The binder covers a broad surface of the ribonuclease VapC: the N-terminal helices, an arginine-bearing helix beside them, and a largely nonpolar patch along the edge of the β-sheet. It is a 91-residue minibinder that lays its third helix against the target's helices and runs its C-terminal strand along the sheet. All structures and outcomes here are computed predictions, and none comes from an assay.

Target sequence: MPMTRVHERLAPIIAAGEAASCALVDLEVLFSARNAREYERIRSRRELSYLHVPNSDAILNRAIEVQGKLAKRGQHRIPIPDLIIAAAAESAGLTVLHYDADFDLIAAVTSQPVEWLVPRGTV

Starting binder, the first working design: MEELLEDFLSVLKGFDIFSPEFKEEVFSELKREVEEMEKEGYSEEEIEEFIETYEDIFYLLASLVRRRRRRRGGNGRFFRPSLALFLLRRR

Predicted structure:
Amino acid sequence: MPMTRVHERLAPIIAAGEAASCALVDLEVLFSARNAREYERIRSRRELSYLHVPNSDAILNRAIEVQGKLAKRGQHRIPIPDLIIAAAAESAGLTVLHYDADFDLIAAVTSQPVEWLVPRGTV
Amino acid sequence: MEELLEDFLSVLKGFDIFSPEFKEEVFSELKREVEEMEKEGYSEEEIEEFIETYEDIFYLLASLVRRRRRRRGGNGRFFRPSLALFLLRRR
């Protein structure tokens, strides 16, 4: 049951104050809100629950650099949000906790720490 | 706390990307956890915070599932997959 696995993994990390987010991650989660009340509730709780990593110009330029490295491997078409999120995590010394193999491809050129949130196939 | 459970059930019903069977399993799990917390003597405030956190994590799960469906079956150009939860952790 995927919700059990995701909750078991995330709840302690969030409770310990060890979780971080950035604007792009927030936007993706907020996309799921069905109305303004849900949107504001989600936004407020994420602001309380997560440390914030900026999506600065330096991070965007690093994402471009990484895209170029991936292009040498024929892989420059990795989704733009993934490149920016990985660059933000790299800049802050954070592990990317993910559920998308694209982050493994990024880590192959950056050597940054990445980890599957739950085993592939769980969700 | 009954109000929070009803609110979460309403949230679940709003997610067409999940099957009815999956939604039932999620709600049943939450109810079992709440019942266990009541038996163990947790306060109403503690249980309500648990329910709210469970809901917050459910929104993240929904975004992960939506990302996978868009990559597999959609046009792809209009729906950006998401992705990752950041974690401040040293190994």

The first candidate, A84G, is predicted to make the binder bind the target about as well as before. Ala84, in the loop before the binder's strand, rests against target Phe103, whereas glycine only grazes it and nearby residues. The methyl group seems to contribute little, and alanine stays.

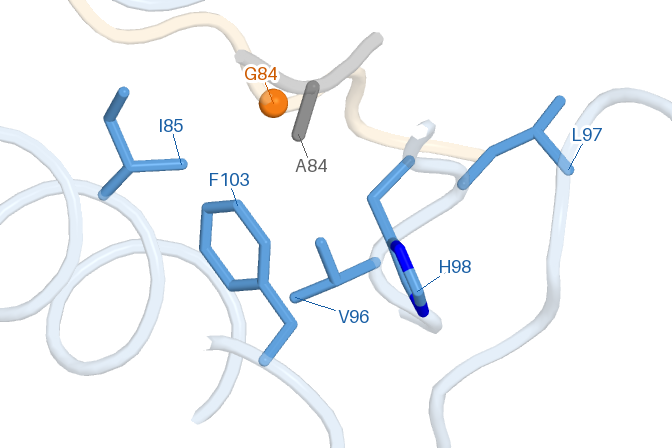
A84G with target Ile85, Leu97, His98 and Phe103, showing the old side chain in gray, the new in orange and target residues in blue. Only one of the repeated predictions is pictured each time, with dashes for its possible hydrogen bonds; a bond that most other predictions lack is treated as absent in the text.

With L60W, the binder's modelled hold on the target loosens. Leu60 in helix 3 lies against target Leu10. Tryptophan reaches target Val6, Tyr99 and Leu117 instead, while binder Ile57 loses target Ala11 and Ile14. The large ring probably finds room at the expense of neighbouring packing.

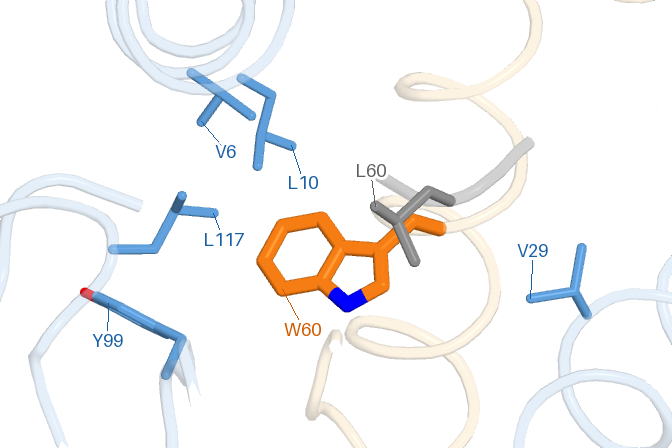
L60W with target Val6, Leu10, Tyr99 and Leu117.

Against the target, the E49F form is expected to perform worse than the working design. Glu49 in helix 3 forms a salt bridge with target Arg45, while phenylalanine finds no lasting partner. Lost charge pairing is a plausible cause, although salt bridges to target Asp102 and Glu115 also disappear elsewhere.

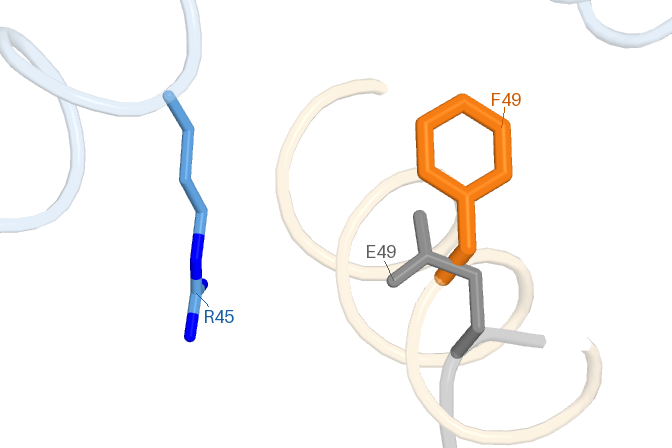
E49F with target Arg45.

F15S, when placed in the working design, shifts predicted binding unfavorably. Phe15, in the loop after the binder's first helix, leans on target Ser32. Serine makes no steady contact, presumably because it is too small to cover the surface that the ring does.

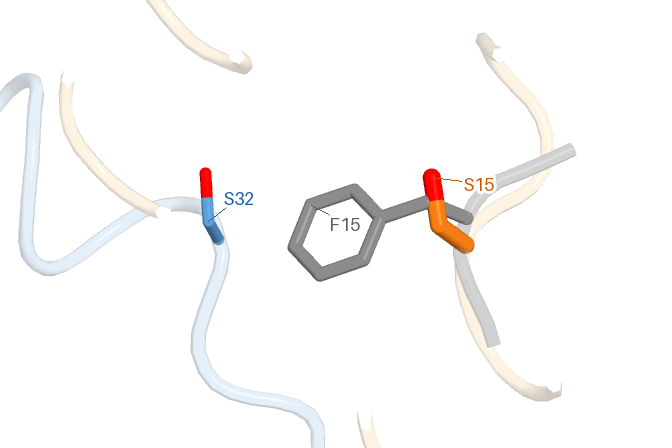
F15S with target Ser32.

In S10P versus the working design, the computed advantage goes to the working design. The backbone of binder Ser10 in helix 1 hydrogen-bonds to target Arg34, which proline only brushes. Proline lacks an amide hydrogen and tends to distort helices, so it may move the backbone out of position.

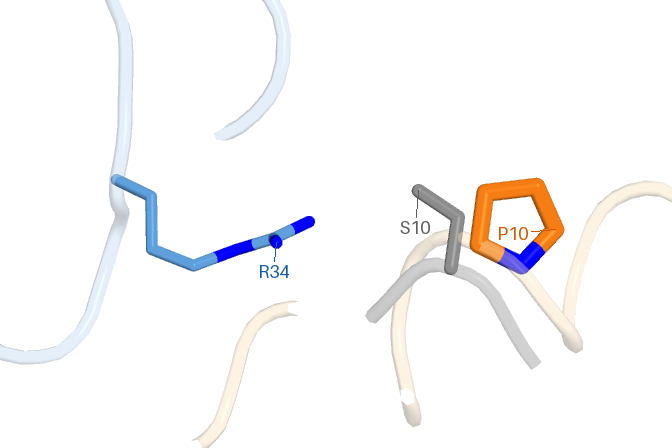
S10P with target Arg34.

The replacement I57R is predicted to make the binder bind far worse. Ile57 in helix 3 nestles among target Met3, Val6, His7, Leu10, Ala11 and Ile14. With arginine, no reliable bound arrangement emerges. The likely difficulty is burying a long, charged side chain in a mostly nonpolar site.

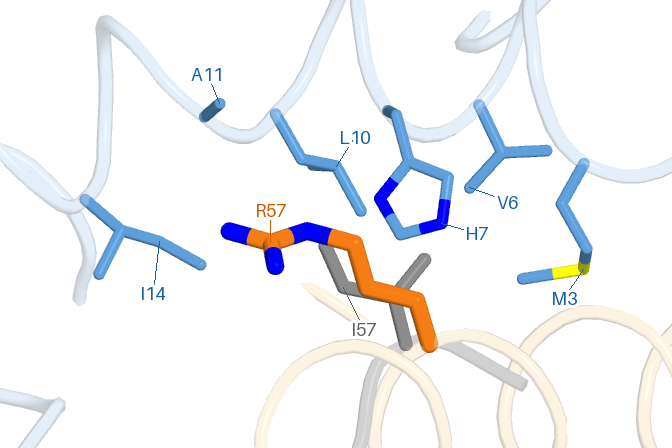
I57R with target Met3, Val6, His7, Leu10, Ala11 and Ile14.

With D56T, the binder's predicted hold loosens sharply. Asp56 in helix 3 lies against target Arg45 and forms a salt bridge with it, whereas the threonine candidate cannot be placed on the target with confidence. Threonine removes the charge and adds a β-branch within a helix, and either could matter.

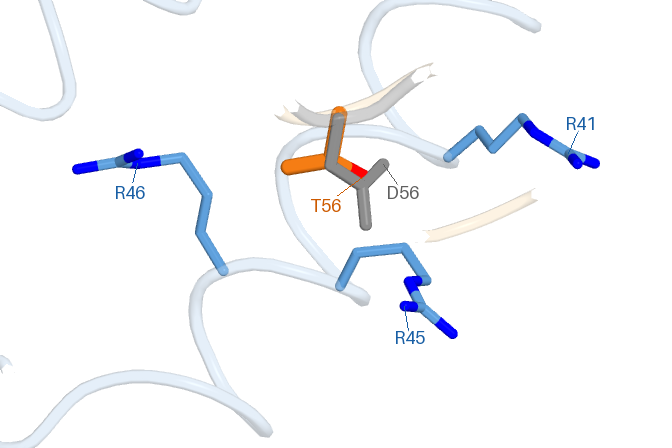
D56T with target Arg41, Arg45 and Arg46.

The E29Y form performs on a par with the working design in the predictions. Glu29 in helix 2 hydrogen-bonds to target Thr4, while tyrosine only skims Thr4 and His7. Binder Asp56 gains polar contacts with target Arg46 and Tyr50, which may offset the loss. Glutamate is retained.

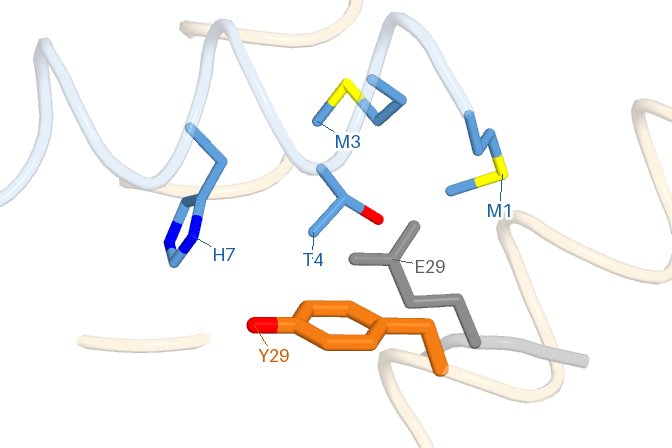
E29Y with target Met1, Met3, Thr4 and His7.

Placed in the working design, F22V shifts computed binding unfavorably. Phe22 in helix 2 spans target Met1 and Pro2, but valine reaches only Met1. The smaller side chain probably covers the target's N-terminus less well, and it is also less suited to a helix.

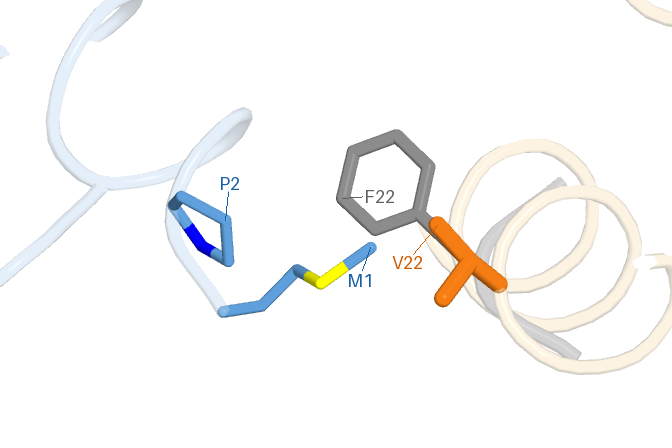
F22V with target Met1 and Pro2.

Between F58Y and the working design, predicted binding favors the working design. Phe58 in helix 3 sits against target Met3. The tyrosine candidate yields no trustworthy complex, so its contacts are unknown. One possibility is that the added hydroxyl fits poorly in these nonpolar surroundings.

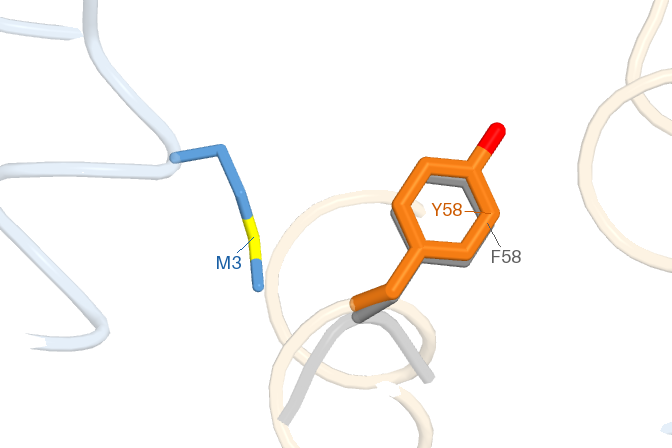
F58Y with target Met3.

L61H is expected to make the binder bind the target worse. Leu61 in helix 3 touches both Met3 and Val123, from opposite ends of the target chain. Histidine keeps only Met3, and binder Glu25 and Val26 lose target Met1. A more polar ring seems a poor substitute for leucine in bridging this patch.

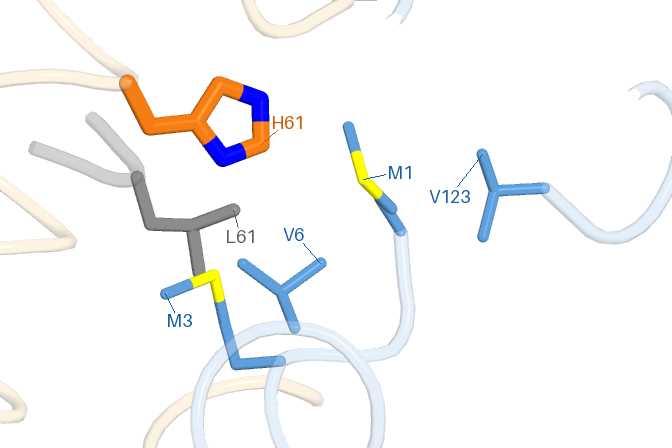
L61H with target Met1, Met3, Val6 and Val123.

With E52D, the modelled hold on the target is essentially unchanged. Glu52 in helix 3 forms a salt bridge with target Arg45; the shorter aspartate still touches that arginine but loses the bridge, as does binder Glu49. New links from binder Asp56 to target Arg46 and Tyr50 may compensate. The working design keeps Glu52.

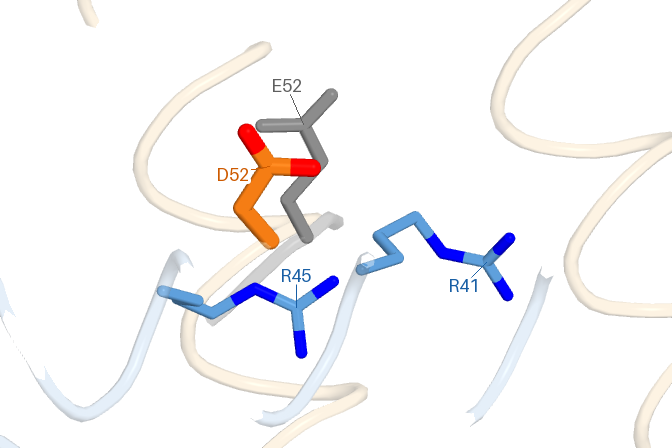
E52D with target Arg41 and Arg45.

Against the target, the L83A form is predicted to perform about as well as the working design. Leu83, in the loop before the binder's strand, has only glancing contact with target Val25, His98, Tyr99 and Phe103, and alanine just reaches target Glu28. There appears to be little packing to lose, and leucine stays.

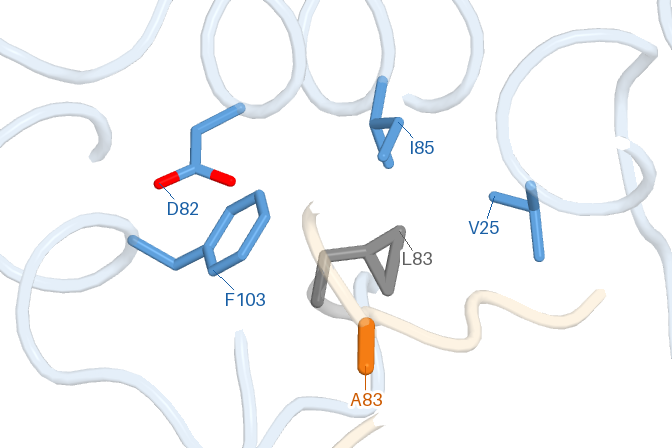
L83A with target Val25, Asp82, Ile85 and Phe103.

F50Y, when placed in the working design, shifts predicted binding favorably. At this helix 3 position, both rings rest on target His7. Elsewhere, binder Arg66 trades packing against target Phe31 for Ser32, and binder Arg71 loses its salt bridges to target Asp100 and Asp102. No hydrogen bond from the new hydroxyl to the target appears, so the contacts do not explain the gain. F50Y is carried forward.

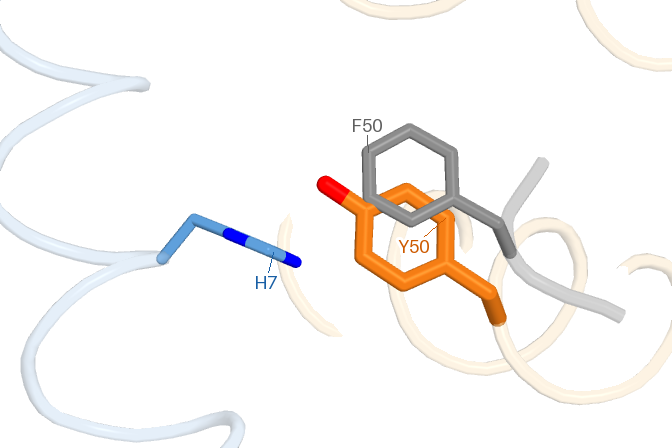
F50Y with target His7.

In D56Q versus the updated working design, the computed advantage lies with the working design. Glutamine gives up the salt bridge and packing that binder Asp56 has with target Arg45, and hydrogen-bonds to target Ser49 instead. Since threonine also fares poorly, the negative charge is probably what this position needs.

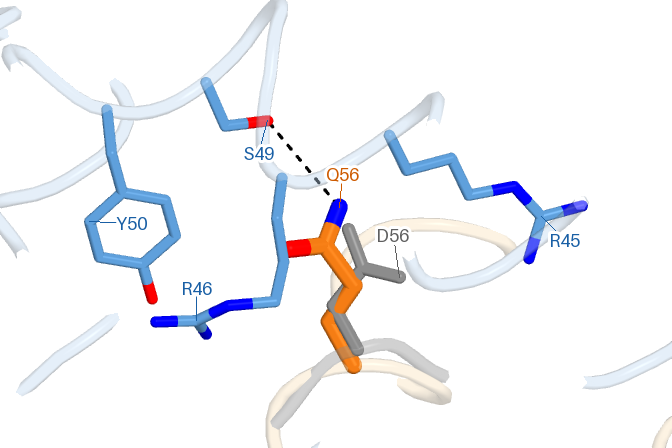
D56Q with target Arg45, Arg46, Ser49 and Tyr50.

F86M is predicted to make the binder bind the target better. Phe86, in the binder's strand, pairs its backbone with target Ala20 and sits among target residues including Cys22, Ile85, Ala89 and Val96. Methionine instead pairs with the backbone of target Leu97 and lies against target Leu10, Ile14, Tyr50 and Leu97, much as binder Leu85 does before the change.

Binder Leu87, in turn, leaves target Ile13 and Thr95 for the site around Ala20. This suggests that the strand slips by about one residue, so the gain may come from reseating the segment as much as from methionine's flexible, nonpolar side chain. F86M joins F50Y in the working design.

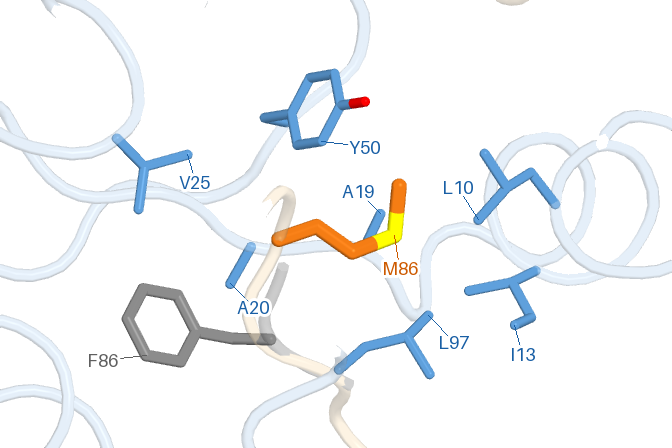
F86M with target Leu10, Ala20, Tyr50 and Leu97.

With L87W, the binder's expected hold on the target loosens. Leu87 now pairs with the backbone of target Ala20 and fits against target Ser21, Ala89, Leu94 and Val96. Tryptophan moves to target Ile13, Glu18 and Glu115 and pairs with Thr95, resembling the strand's earlier arrangement. It may be too bulky for the site that leucine occupies.

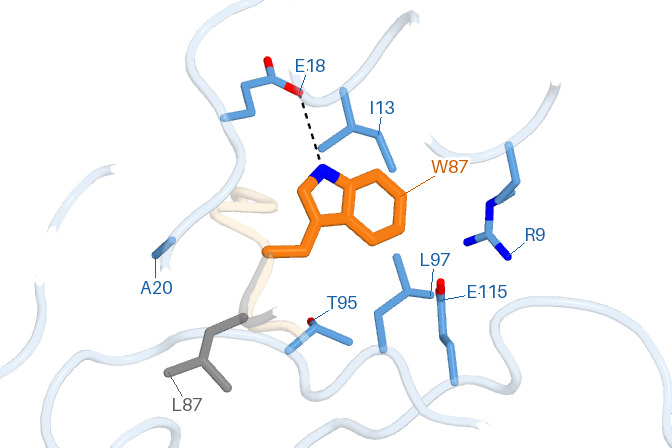
L87W with target Ile13, Glu18, Ala20, Thr95 and Glu115.

Against the target, the L61Y form is predicted to perform better than the working design. Binder Leu61 at this stage contacts target Pro2, Met3 and Val123. Tyrosine keeps them all and adds Val6, while target Met3 gains binder Phe22 as a partner and loses Ile57. Given the histidine result, aromatic character alone seems insufficient; the larger ring of tyrosine probably fills this nonpolar patch more fully. L61Y is kept.

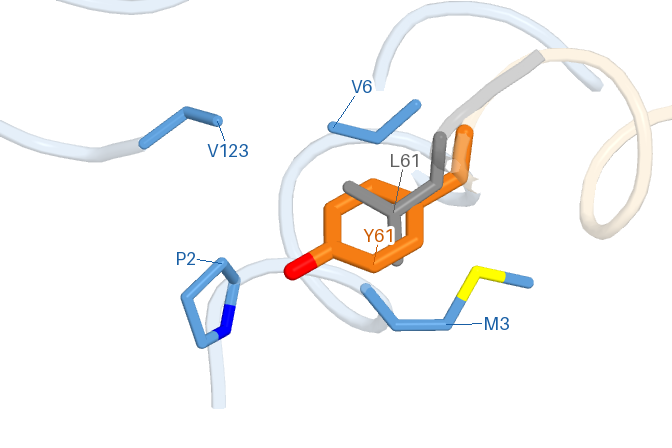
L61Y with target Pro2, Met3, Val6 and Val123.

The best design overall is F50Y/L61Y/F86M. It is predicted to bind far better than the starting binder, and its interface is modelled with confidence.

Final sequence: MEELLEDFLSVLKGFDIFSPEFKEEVFSELKREVEEMEKEGYSEEEIEEYIETYEDIFYLYASLVRRRRRRRGGNGRFFRPSLALMLLRRR

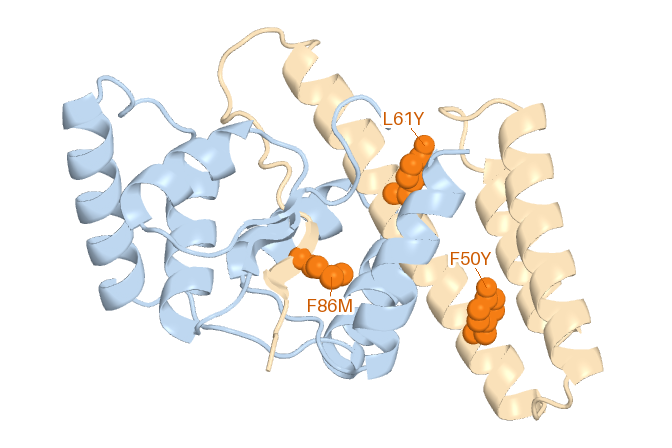
The whole final complex, with the target in pale blue, the binder in pale orange and the side chains of F50Y/L61Y/F86M as orange spheres.

Against this target, the predictions favor close, mostly nonpolar packing over the N-terminal helices. On the binder, that means isoleucine at 57, leucine at 60, phenylalanine at 22 and 58, and tyrosine at 61 to span target Met3, Val6 and Val123. Tyrosine is also preferred at binder position 50, beside target His7, though the same added hydroxyl is disfavored at 58. Arginine at 57 is the clearest thing to avoid here, followed by tryptophan at 60, histidine at 61 and valine at 22.

Facing target Arg41 and Arg45, the predictions favor acidic binder residues, above all Asp56 and also Glu49, with either acid tolerated at 52. Near target Ser32 and Arg34, they favor keeping the binder's Phe15 ring and avoiding proline at 10.

Along the target's sheet, they favor a binder strand that pairs backbone to backbone and carries medium-sized nonpolar side chains: methionine at 86 and leucine at 87, in preference to phenylalanine and tryptophan respectively. The replacements tried at binder positions 29, 83 and 84 make little predicted difference.